# Step by Step Along a Binder Interface: S24/S26 Family Peptidase

The target is an S24/S26 family peptidase from Bacteroides.

Target sequence: MTERVILSNDLLLSEVALMLSEGCTVTLLAKGSSMFPFIIGGCDRVVLQKTDCIQVGDIVLAYLTGRSYVLHRIYRIADDDIILMGDGNVSEIERCRRENICGKVLRIMHSGKHIECSSLKERCKVRIWMALLPFRKYILGVCRYWYK

Starting binder, a 92-residue minibinder: QKRKILPFDFNGPFIVELEGEDARKMLARLLESGILLNQLEKGWKPFKSKKDSEKFAEAAKKYAETKDEDALDEALKLADESDFISPEESAQ

In silico complex, binder last:
Amino acid sequence: MTERVILSNDLLLSEVALMLSEGCTVTLLAKGSSMFPFIIGGCDRVVLQKTDCIQVGDIVLAYLTGRSYVLHRIYRIADDDIILMGDGNVSEIERCRRENICGKVLRIMHSGKHIECSSLKERCKVRIWMALLPFRKYILGVCRYWYK
Amino acid sequence: QKRKILPFDFNGPFIVELEGEDARKMLARLLESGILLNQLEKGWKPFKSKKDSEKFAEAAKKYAETKDEDALDEALKLADESDFISPEESAQ
Repeated sequence: MTERVILSNDLLLSEVALMLSEGCTVTLLAKGSSMFPFIIGGCDRVVLQKTDCIQVGDIVLAYLTGRSYVLHRIYRIADDDIILMGDGNVSEIERCRRENICGKVLRIMHSGKHIECSSLKERCKVRIWMALLPFRKYILGVCRYWYK
Repeated sequence: QKRKILPFDFNGPFIVELEGEDARKMLARLLESGILLNQLEKGWKPFKSKKDSEKFAEAAKKYAETKDEDALDEALKLADESDFISPEESAQ
């Protein structure tokens, strides 16, 4: 079998983090399912920018020390300690420090439609999704059945 | 349709999409760091066209060795105009 040449995604994302730190806006096509149903892997693009203004409910690109980069939602901020969780996760969380936040998602682009993360409609949907965490296993089951 | 997509679908959750000067800046960073050159030297072919892939590798090497901005422009032009090989095709 011919071995394919592979670039390390972590090295690429470290360069993305540097560009964000320099004030650039970066668009990523999401591939994973950890942010379902808010970001559809393989289909959705997210627009990122570095900002000091982060809050609970924001989706951020973060570096997990000793692991890798994740694009997950902020569930708790306690001074410099941040708890992240994917929207498609039932119980798995990640911890990082504020300095590990590389950028914040400002816009989600789905099928030619742009969703502004700061809009009142989207913020309400996010608040509801987070409040429904105890029932998330069942809700995701229904969502994945209908989304197919 | 005019978005530039660098072929970075490699074992990760994201594909980076950049346009204009940001795409140029990212390409320059990846060439200067040796990330792309290492892959090209191992035989990576980013485009469906073998000719375009060879031209890209030549331009990338010239830029990394001499910092010739025309070579960077050529590499970027190829990335903008050429059809990227799919991950499935490149795995074969």

All structures and binding changes described here are a computational model's predictions; none has been observed in an experiment.

## The helical face: helices 1 and 2

Problem 1: The starting design is the current lead, but the model cannot place it on the target with confidence, so no contact can be assigned to L36 in the binder's helix 2. The substitution L36Q trades a greasy side chain for a polar one of similar length. How would you characterise its impact on the bound state?

Solution: The bound state is predicted to be essentially unaltered, and the starting design stays the lead. Q36 has no reliable contacts either, so the model does not show why the loss of a greasy group costs so little.

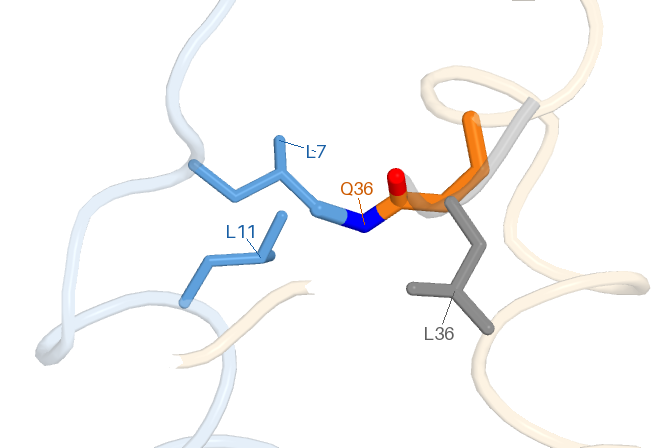
Close-up of L36Q, with the old side chain gray, the new one orange and the target's L7 and L11 blue. In every panel, a dashed line is a polar contact in that particular model; the description keeps to bonds found in a majority of the models.

Problem 2: L30 sits in the binder's helix 1, again without a trustworthy contact in the lead. L30H replaces it with a polar ring that can carry charge. Is the L30H variant worse at binding the target than the current lead?

Solution: Yes, it is predicted to be worse, and the lead is kept. H30 gains no dependable contact. A likely reason is that this position prefers a greasy side chain to a polar one.

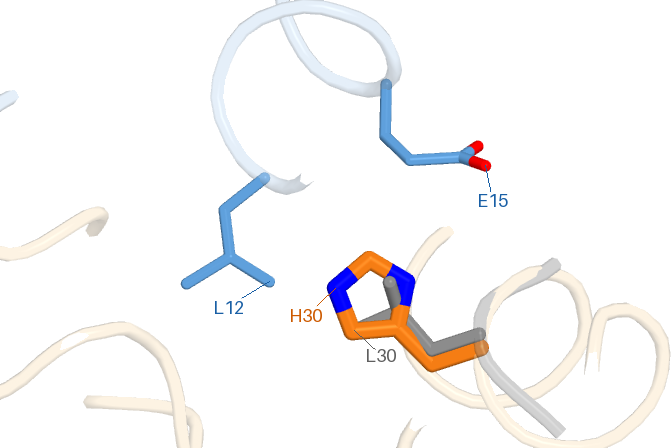
Close-up of L30H with the target's L12 and E15.

Problem 3: Back at position 36, L36I keeps the side chain greasy but moves its branch closer to the backbone. The lead still offers no reliable contact for L36. What is the effect on binding to the target?

Solution: Neutral, by prediction, so the lead does not change. I36 just grazes the target's L7. Isoleucine and leucine are equally greasy and the same size, which probably explains the small difference.

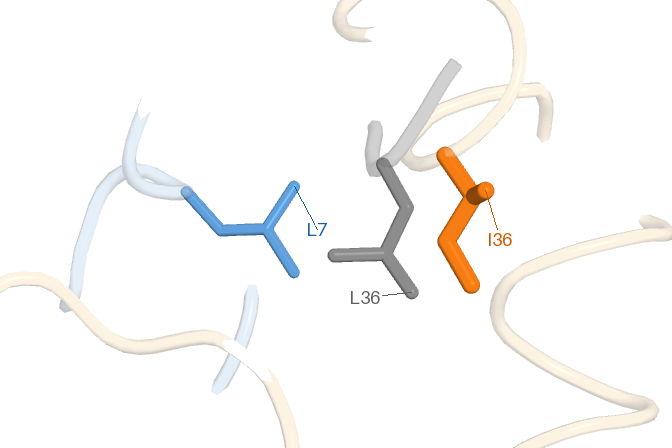
Close-up of L36I with the target's L7.

Problem 4: L30M returns to helix 1 with a longer, more flexible side chain that is still greasy. L30 has no assigned contact in the lead. How would you characterise the impact on the bound state?

Solution: The bound state is expected to be about as stable as before, and the lead stays. M30 has no clear contact, but its greasy character, which histidine lacks, may be what keeps it level.

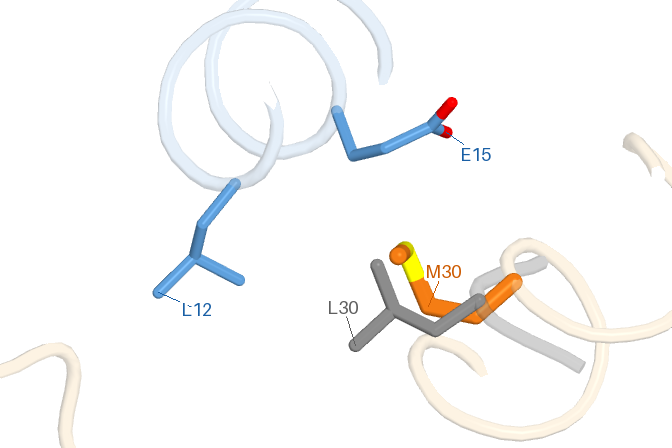
Close-up of L30M with the target's L12 and E15.

## From the first loop to the last helix

Problem 5: Four substitutions arrive together: N11V in the loop before strand 2, L30F in helix 1, I35F in helix 2 and A91K in helix 5. None of the old residues has a settled contact. Is the N11V + L30F + I35F + A91K variant worse at binding the target than the current lead?

Solution: Yes, it is predicted to be worse, and it is set aside. The new residues have no reliable contacts. Two bulky aromatic rings on the helices may be hard to fit, but the step cannot separate them from the other two changes.

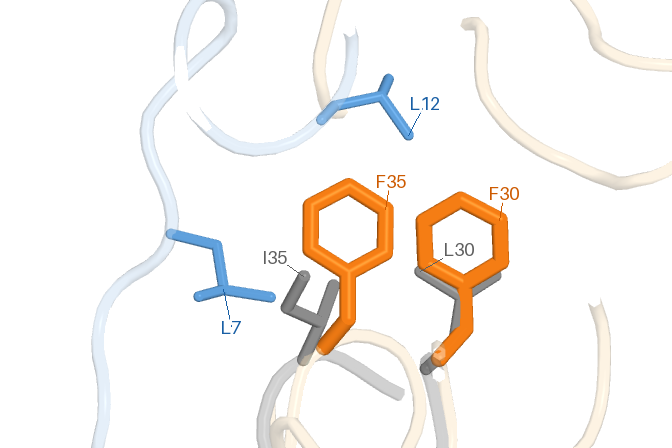
Close-up of I35F and L30F, the old binder laid onto the new pose, with the target's L7 and L12.

Problem 6: This step combines L18G in strand 2, D22N and M26L in helix 1, and Q39A in helix 2. The lead gives no firm contacts for any of the four. What is the effect on binding to the target?

Solution: Negative, according to the model, and the lead is retained. No dependable contacts appear. L18G removes a whole greasy side chain, a plausible cost, though nothing here isolates it.

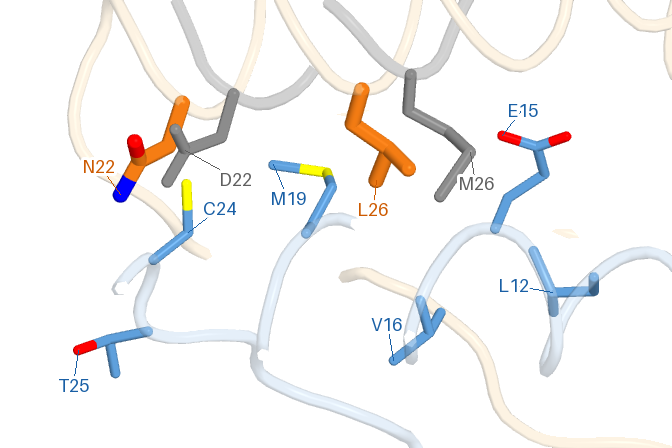
Close-up of M26L and D22N with the target's L12, E15, V16, M19, C24 and T25.

## The loop, strand 2 and their helical neighbours

Problem 7: F10 in the loop and F14 in strand 2 are both aromatic, and neither has a trusted contact in the lead. F10L + F14L makes both smaller while keeping them greasy. How would you characterise the impact on the bound state?

Solution: The bound state is predicted to be destabilised, so both phenylalanines stay. The leucines have no reliable contacts. The likely loss is aromatic surface, at one position or both.

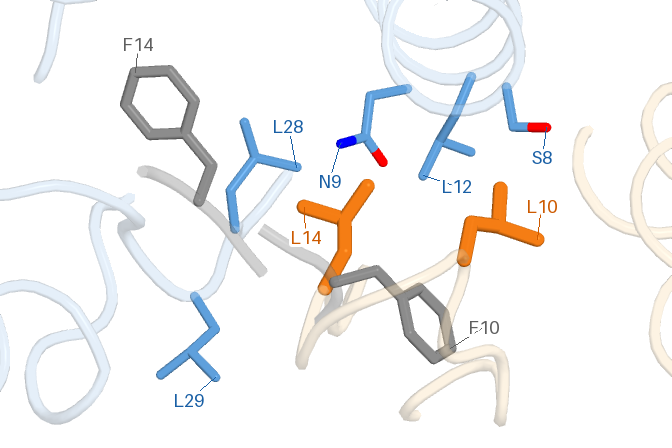
Close-up of F14L and F10L, the old binder laid onto the new pose, with the target's S8, N9, L12, L28 and L29.

Problem 8: D9W in the loop, K25P in helix 1, and I35H and Q39D in helix 2 are made together. None of the four old residues has an assigned contact. Is the D9W + K25P + I35H + Q39D variant worse at binding the target than the current lead?

Solution: Yes, the model ranks it worse, and the lead holds. The new side chains find no clear partners. Proline inside a helix tends to disrupt it, which may contribute, but the other three changes could matter as much.

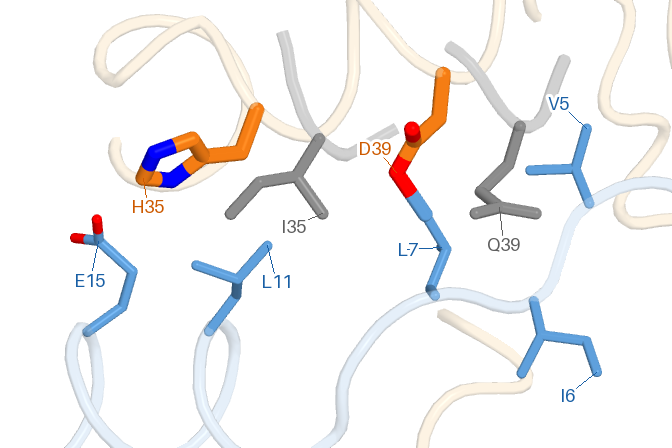
Close-up of I35H and Q39D with the target's V5, I6, L7, L11 and E15.

Problem 9: L18A in strand 2, K25E in helix 1, and L36F and K42R in helix 2 form the next set. The lead shows no settled contacts at these positions. What is the effect on binding to the target?

Solution: Negative, as predicted, and the set is not adopted. No new contact can be trusted. L18A shrinks a greasy side chain and K25E reverses a charge; either could hurt, and the step cannot say which does.

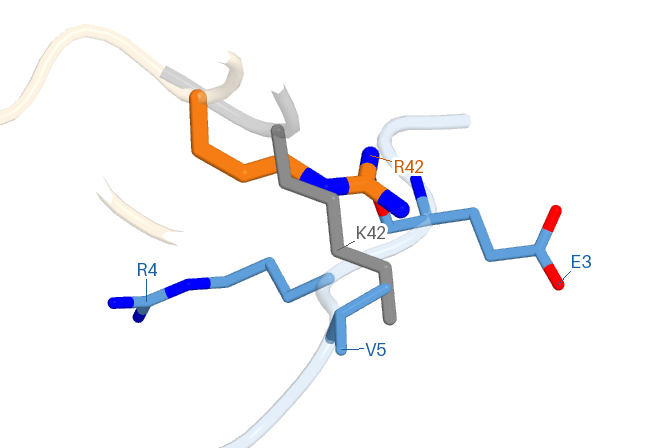
Close-up of K42R with the target's E3, R4 and V5.

Problem 10: I15V trims strand 2 by one carbon, while L36M changes helix 2 to another greasy residue. Neither old side chain has a reliable contact. How would you characterise the impact on the bound state?

Solution: The bound state is predicted to be practically unaltered, and the lead remains the starting design. Neither new residue has a clear contact. Both substitutions are conservative in size and polarity, which fits the result.

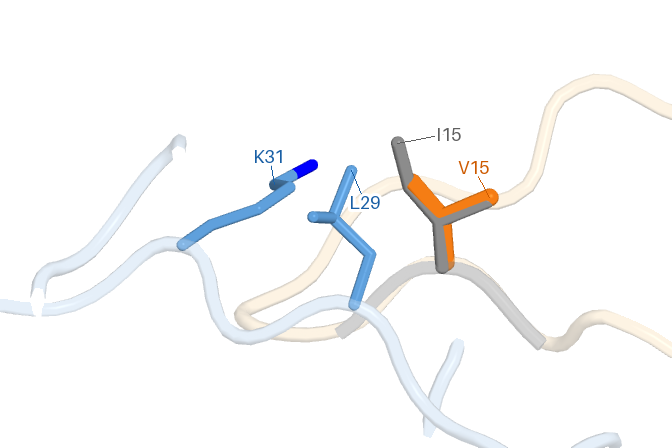
Close-up of I15V with the target's L29 and K31.

Problem 11: I15A cuts the strand 2 side chain down further, and Q39A replaces a polar helix 2 residue with a small one. The lead still gives neither old residue a firm contact. Is the I15A + Q39A variant worse at binding the target than the current lead?

Solution: No, it is predicted to be better, and it becomes the current lead. The binder's A15 now pairs backbone to backbone with the target's L29 and rests against it, while A39 sits against L7. Small side chains may allow a close approach, though the two changes are not separated.

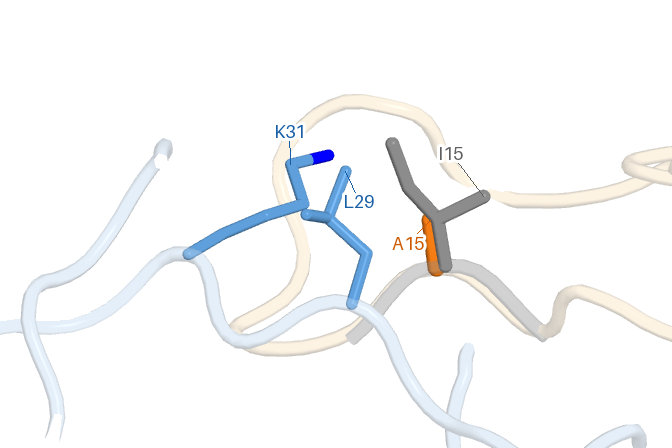
Close-up of I15A with the target's L29 and K31.

## The loop and strand 2, residues 8 to 18

Problem 12: In the current lead, P13 rests against the target's N9 and its backbone hydrogen-bonds to the backbones of K31 and G32. F14's backbone hydrogen-bonds to N9, while its ring lies against L13, L28 and L71. The step is P13Y + F14E. What is the effect on binding to the target?

Solution: Negative, and strongly so by prediction; the lead is unchanged. Neither new residue has a dependable contact. Placing a charged glutamate where a ring met three leucines is a likely cause, with P13Y's share unknown.

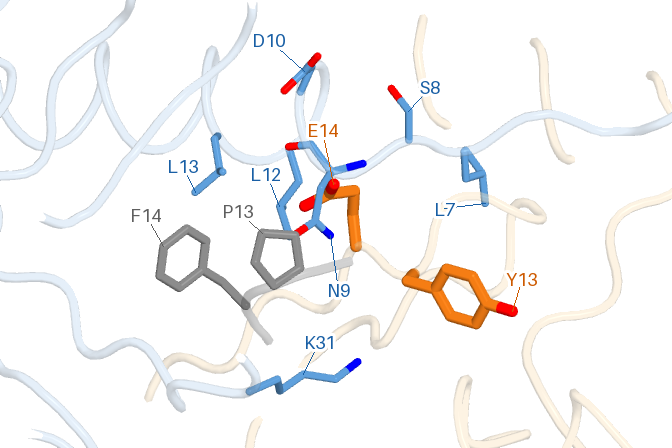
Close-up of F14E and P13Y, the variant laid onto the earlier design's pose, with the target's L7, S8, N9, D10, L12, L13 and K31.

Problem 13: F14, with the same leucine contacts, becomes glutamine in F8R + F14Q + A39S + E88A. Of the others, F8 in strand 1 has no lasting target contact, A39 rests on the target's L7, and E88 in helix 5 lies at the edge of R4. How would you characterise the impact on the bound state?

Solution: The bound state is predicted to be severely destabilised, and the lead is kept. All four new residues lack reliable contacts. Glutamine is polar and lacks F14's ring, a probable part of the loss, though three other changes came with it.

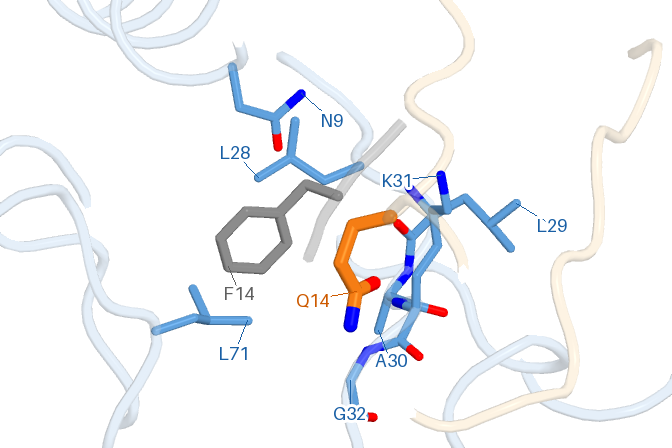
Close-up of F14Q, the variant laid onto the earlier design's pose, with the target's N9, L28, L29, A30, K31, G32 and L71.

Problem 14: The binder's D9 lies near the target's K31 with only slight contact, and L30 rests against the target's E15. D9R reverses a charge and L30Y adds a larger ring with a hydroxyl. Is the D9R + L30Y variant worse at binding the target than the current lead?

Solution: Yes, it is predicted to be worse, and the lead stands. Neither new side chain settles. Arginine near a lysine would be expected to repel it, but L30Y may share the cost.

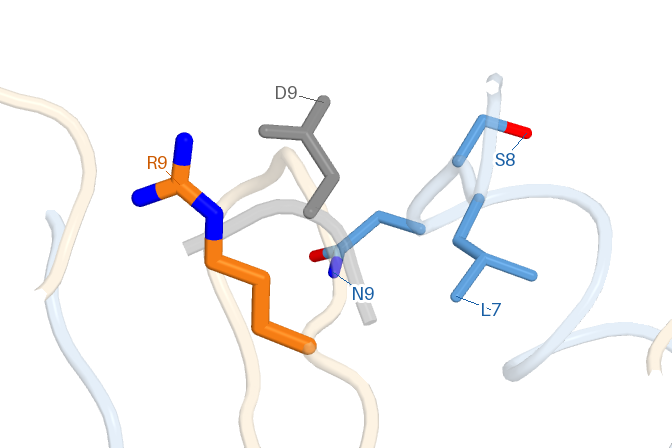
Close-up of D9R, the variant laid onto the earlier design's pose, with the target's L7, S8 and N9.

Problem 15: F8V, D9F, A15L and V16M are combined. F8 has no lasting contact and D9 lies near K31. A15 pairs with the target's L29 through the backbone and rests against it, and the binder's V16 packs against the target's L12, V16 and L28. What is the effect on binding to the target?

Solution: Negative, by a large predicted margin, so nothing is carried forward. The reliable strand contacts disappear. Larger side chains at 15 and 16 may crowd the strand, but this is only one reading of four simultaneous changes.

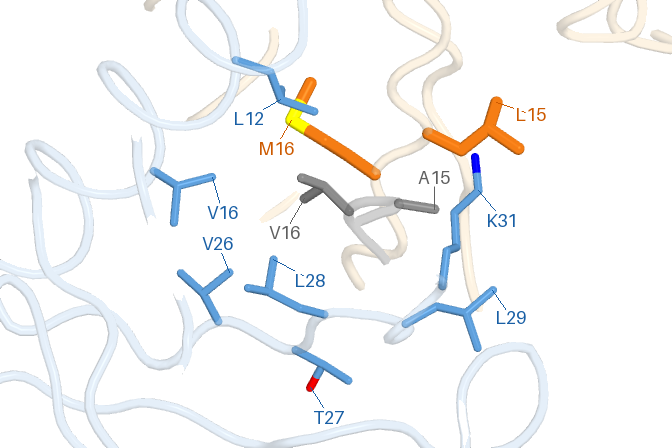
Close-up of V16M and A15L, the variant laid onto the earlier design's pose, with the target's L12, V16, V26, T27, L28, L29 and K31.

Problem 16: The set is A15K + L18D + R29K + L30K. A15 pairs with and rests on the target's L29. The binder's L18 packs against M19 and V26. R29 forms salt bridges with E15 and E22 and lies over M19, and L30 rests on E15. How would you characterise the impact on the bound state?

Solution: The bound state is predicted to be heavily destabilised, and the lead remains. None of the new residues has a trustworthy contact. Charge at three formerly greasy positions is the likeliest problem, although no single change can be blamed.

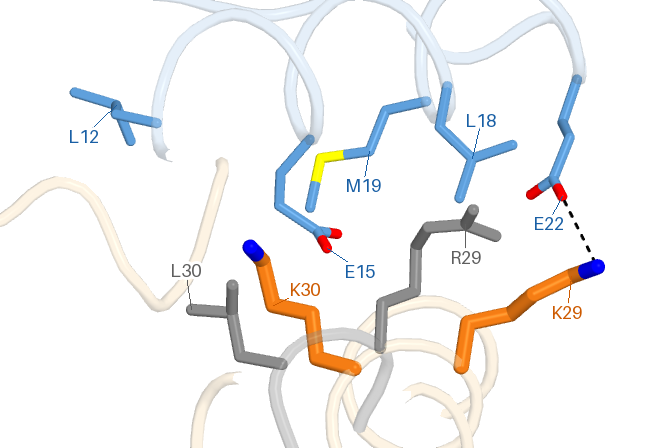
Close-up of R29K and L30K with the target's L12, E15, L18, M19 and E22.

## Helix 1 and the strand 2 approach

Problem 17: M26 in the binder's helix 1 packs against the target's E15, V16 and M19. M26L, made alone, swaps it for a shorter, branched greasy side chain. Is the M26L variant worse at binding the target than the current lead?

Solution: No, it is predicted to be better, and it becomes the current lead. L26 now packs against L12 and M19, giving up E15 and V16. Leucine is less flexible than methionine, so it may lose less freedom on binding.

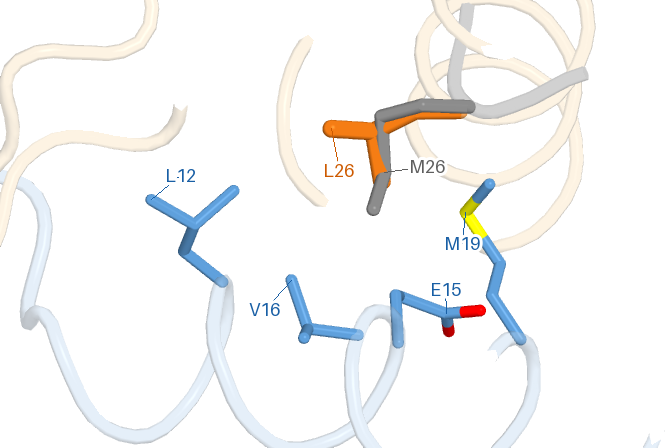
Close-up of M26L with the target's L12, E15, V16 and M19.

Problem 18: The step is N11G + A15V + K42N + A91S. N11 packs against the target's I6 and pairs with L7 and N9 through the backbone. A15 pairs with and rests on L29. K42 and A91 lie only at the margins of V5 and R4. What is the effect on binding to the target?

Solution: Positive, with a large predicted gain, and this variant becomes the current lead. V15 keeps both contacts with L29, but G11 only skims K31, and N42 and S91 have no lasting contact. Elsewhere F14 reaches A30, L26 reaches the target's V16 and I35 reaches E15, while F10 loses a backbone hydrogen bond to K31. Valine's extra greasy surface may help, but the contacts do not explain so large a gain.

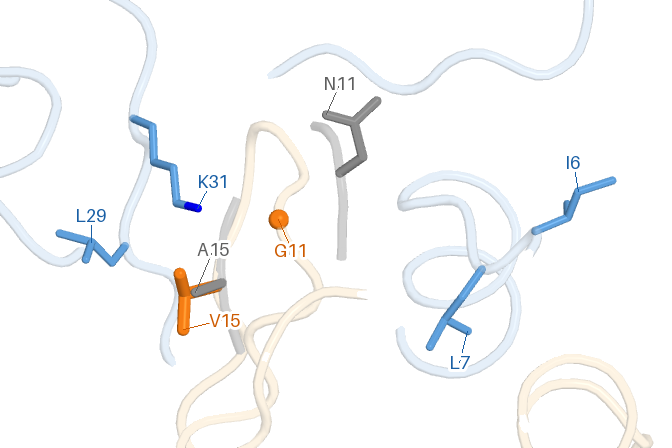
Close-up of A15V and N11G with the target's I6, L7, L29 and K31.

## The whole interface

The variant from step 18 is the overall best, predicted to bind far better than the starting design, with a confidently modelled interface. It carries N11G, I15V, M26L, Q39A, K42N and A91S relative to the start.

Final binder: QKRKILPFDFGGPFVVELEGEDARKLLARLLESGILLNALENGWKPFKSKKDSEKFAEAAKKYAETKDEDALDEALKLADESDFISPEESSQ

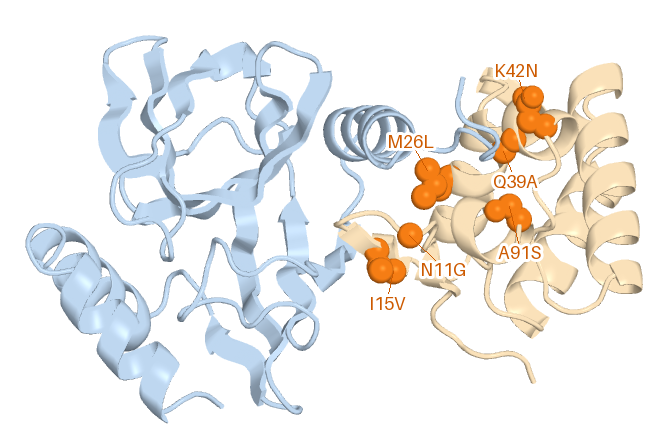
The whole final complex, target pale blue and binder pale orange, with the side chains that differ from the start as orange spheres.

## What this target wants from a binder

The predictions favor a strand laid along the target's residues 27 to 31, with greasy helices beside it. At position 14, keep phenylalanine: it meets L13, L28, A30 and L71, and every replacement tried, whether leucine, glutamate or glutamine, ranks lower, though always alongside other changes. At 15, a small greasy residue suits the backbone pairing with L29. Alanine and valine both appear in improved designs, while leucine and lysine appear only in much weaker sets. Positions 16 and 18 also appear to want greasy side chains, valine and leucine.

On helix 1, leucine at 26 is the clearest lesson, because it was tested alone. Position 30 wants a greasy, non-aromatic side chain: methionine matches leucine, histidine alone is worse, and phenylalanine, tyrosine and lysine occur only in losing groups. Arginine at 29 is worth keeping for its salt bridge with E22. On helix 2, position 36 is forgiving, and alanine at 39 fits against L7.

Charge should match the target. D9 faces K31 and E17 faces R45, so acidic residues suit both places, although E17 was never varied. The main things to avoid are charged or polar side chains against the leucine-rich surface and extra bulk on the pairing strand. Where edits came together, these remain leads to test one at a time.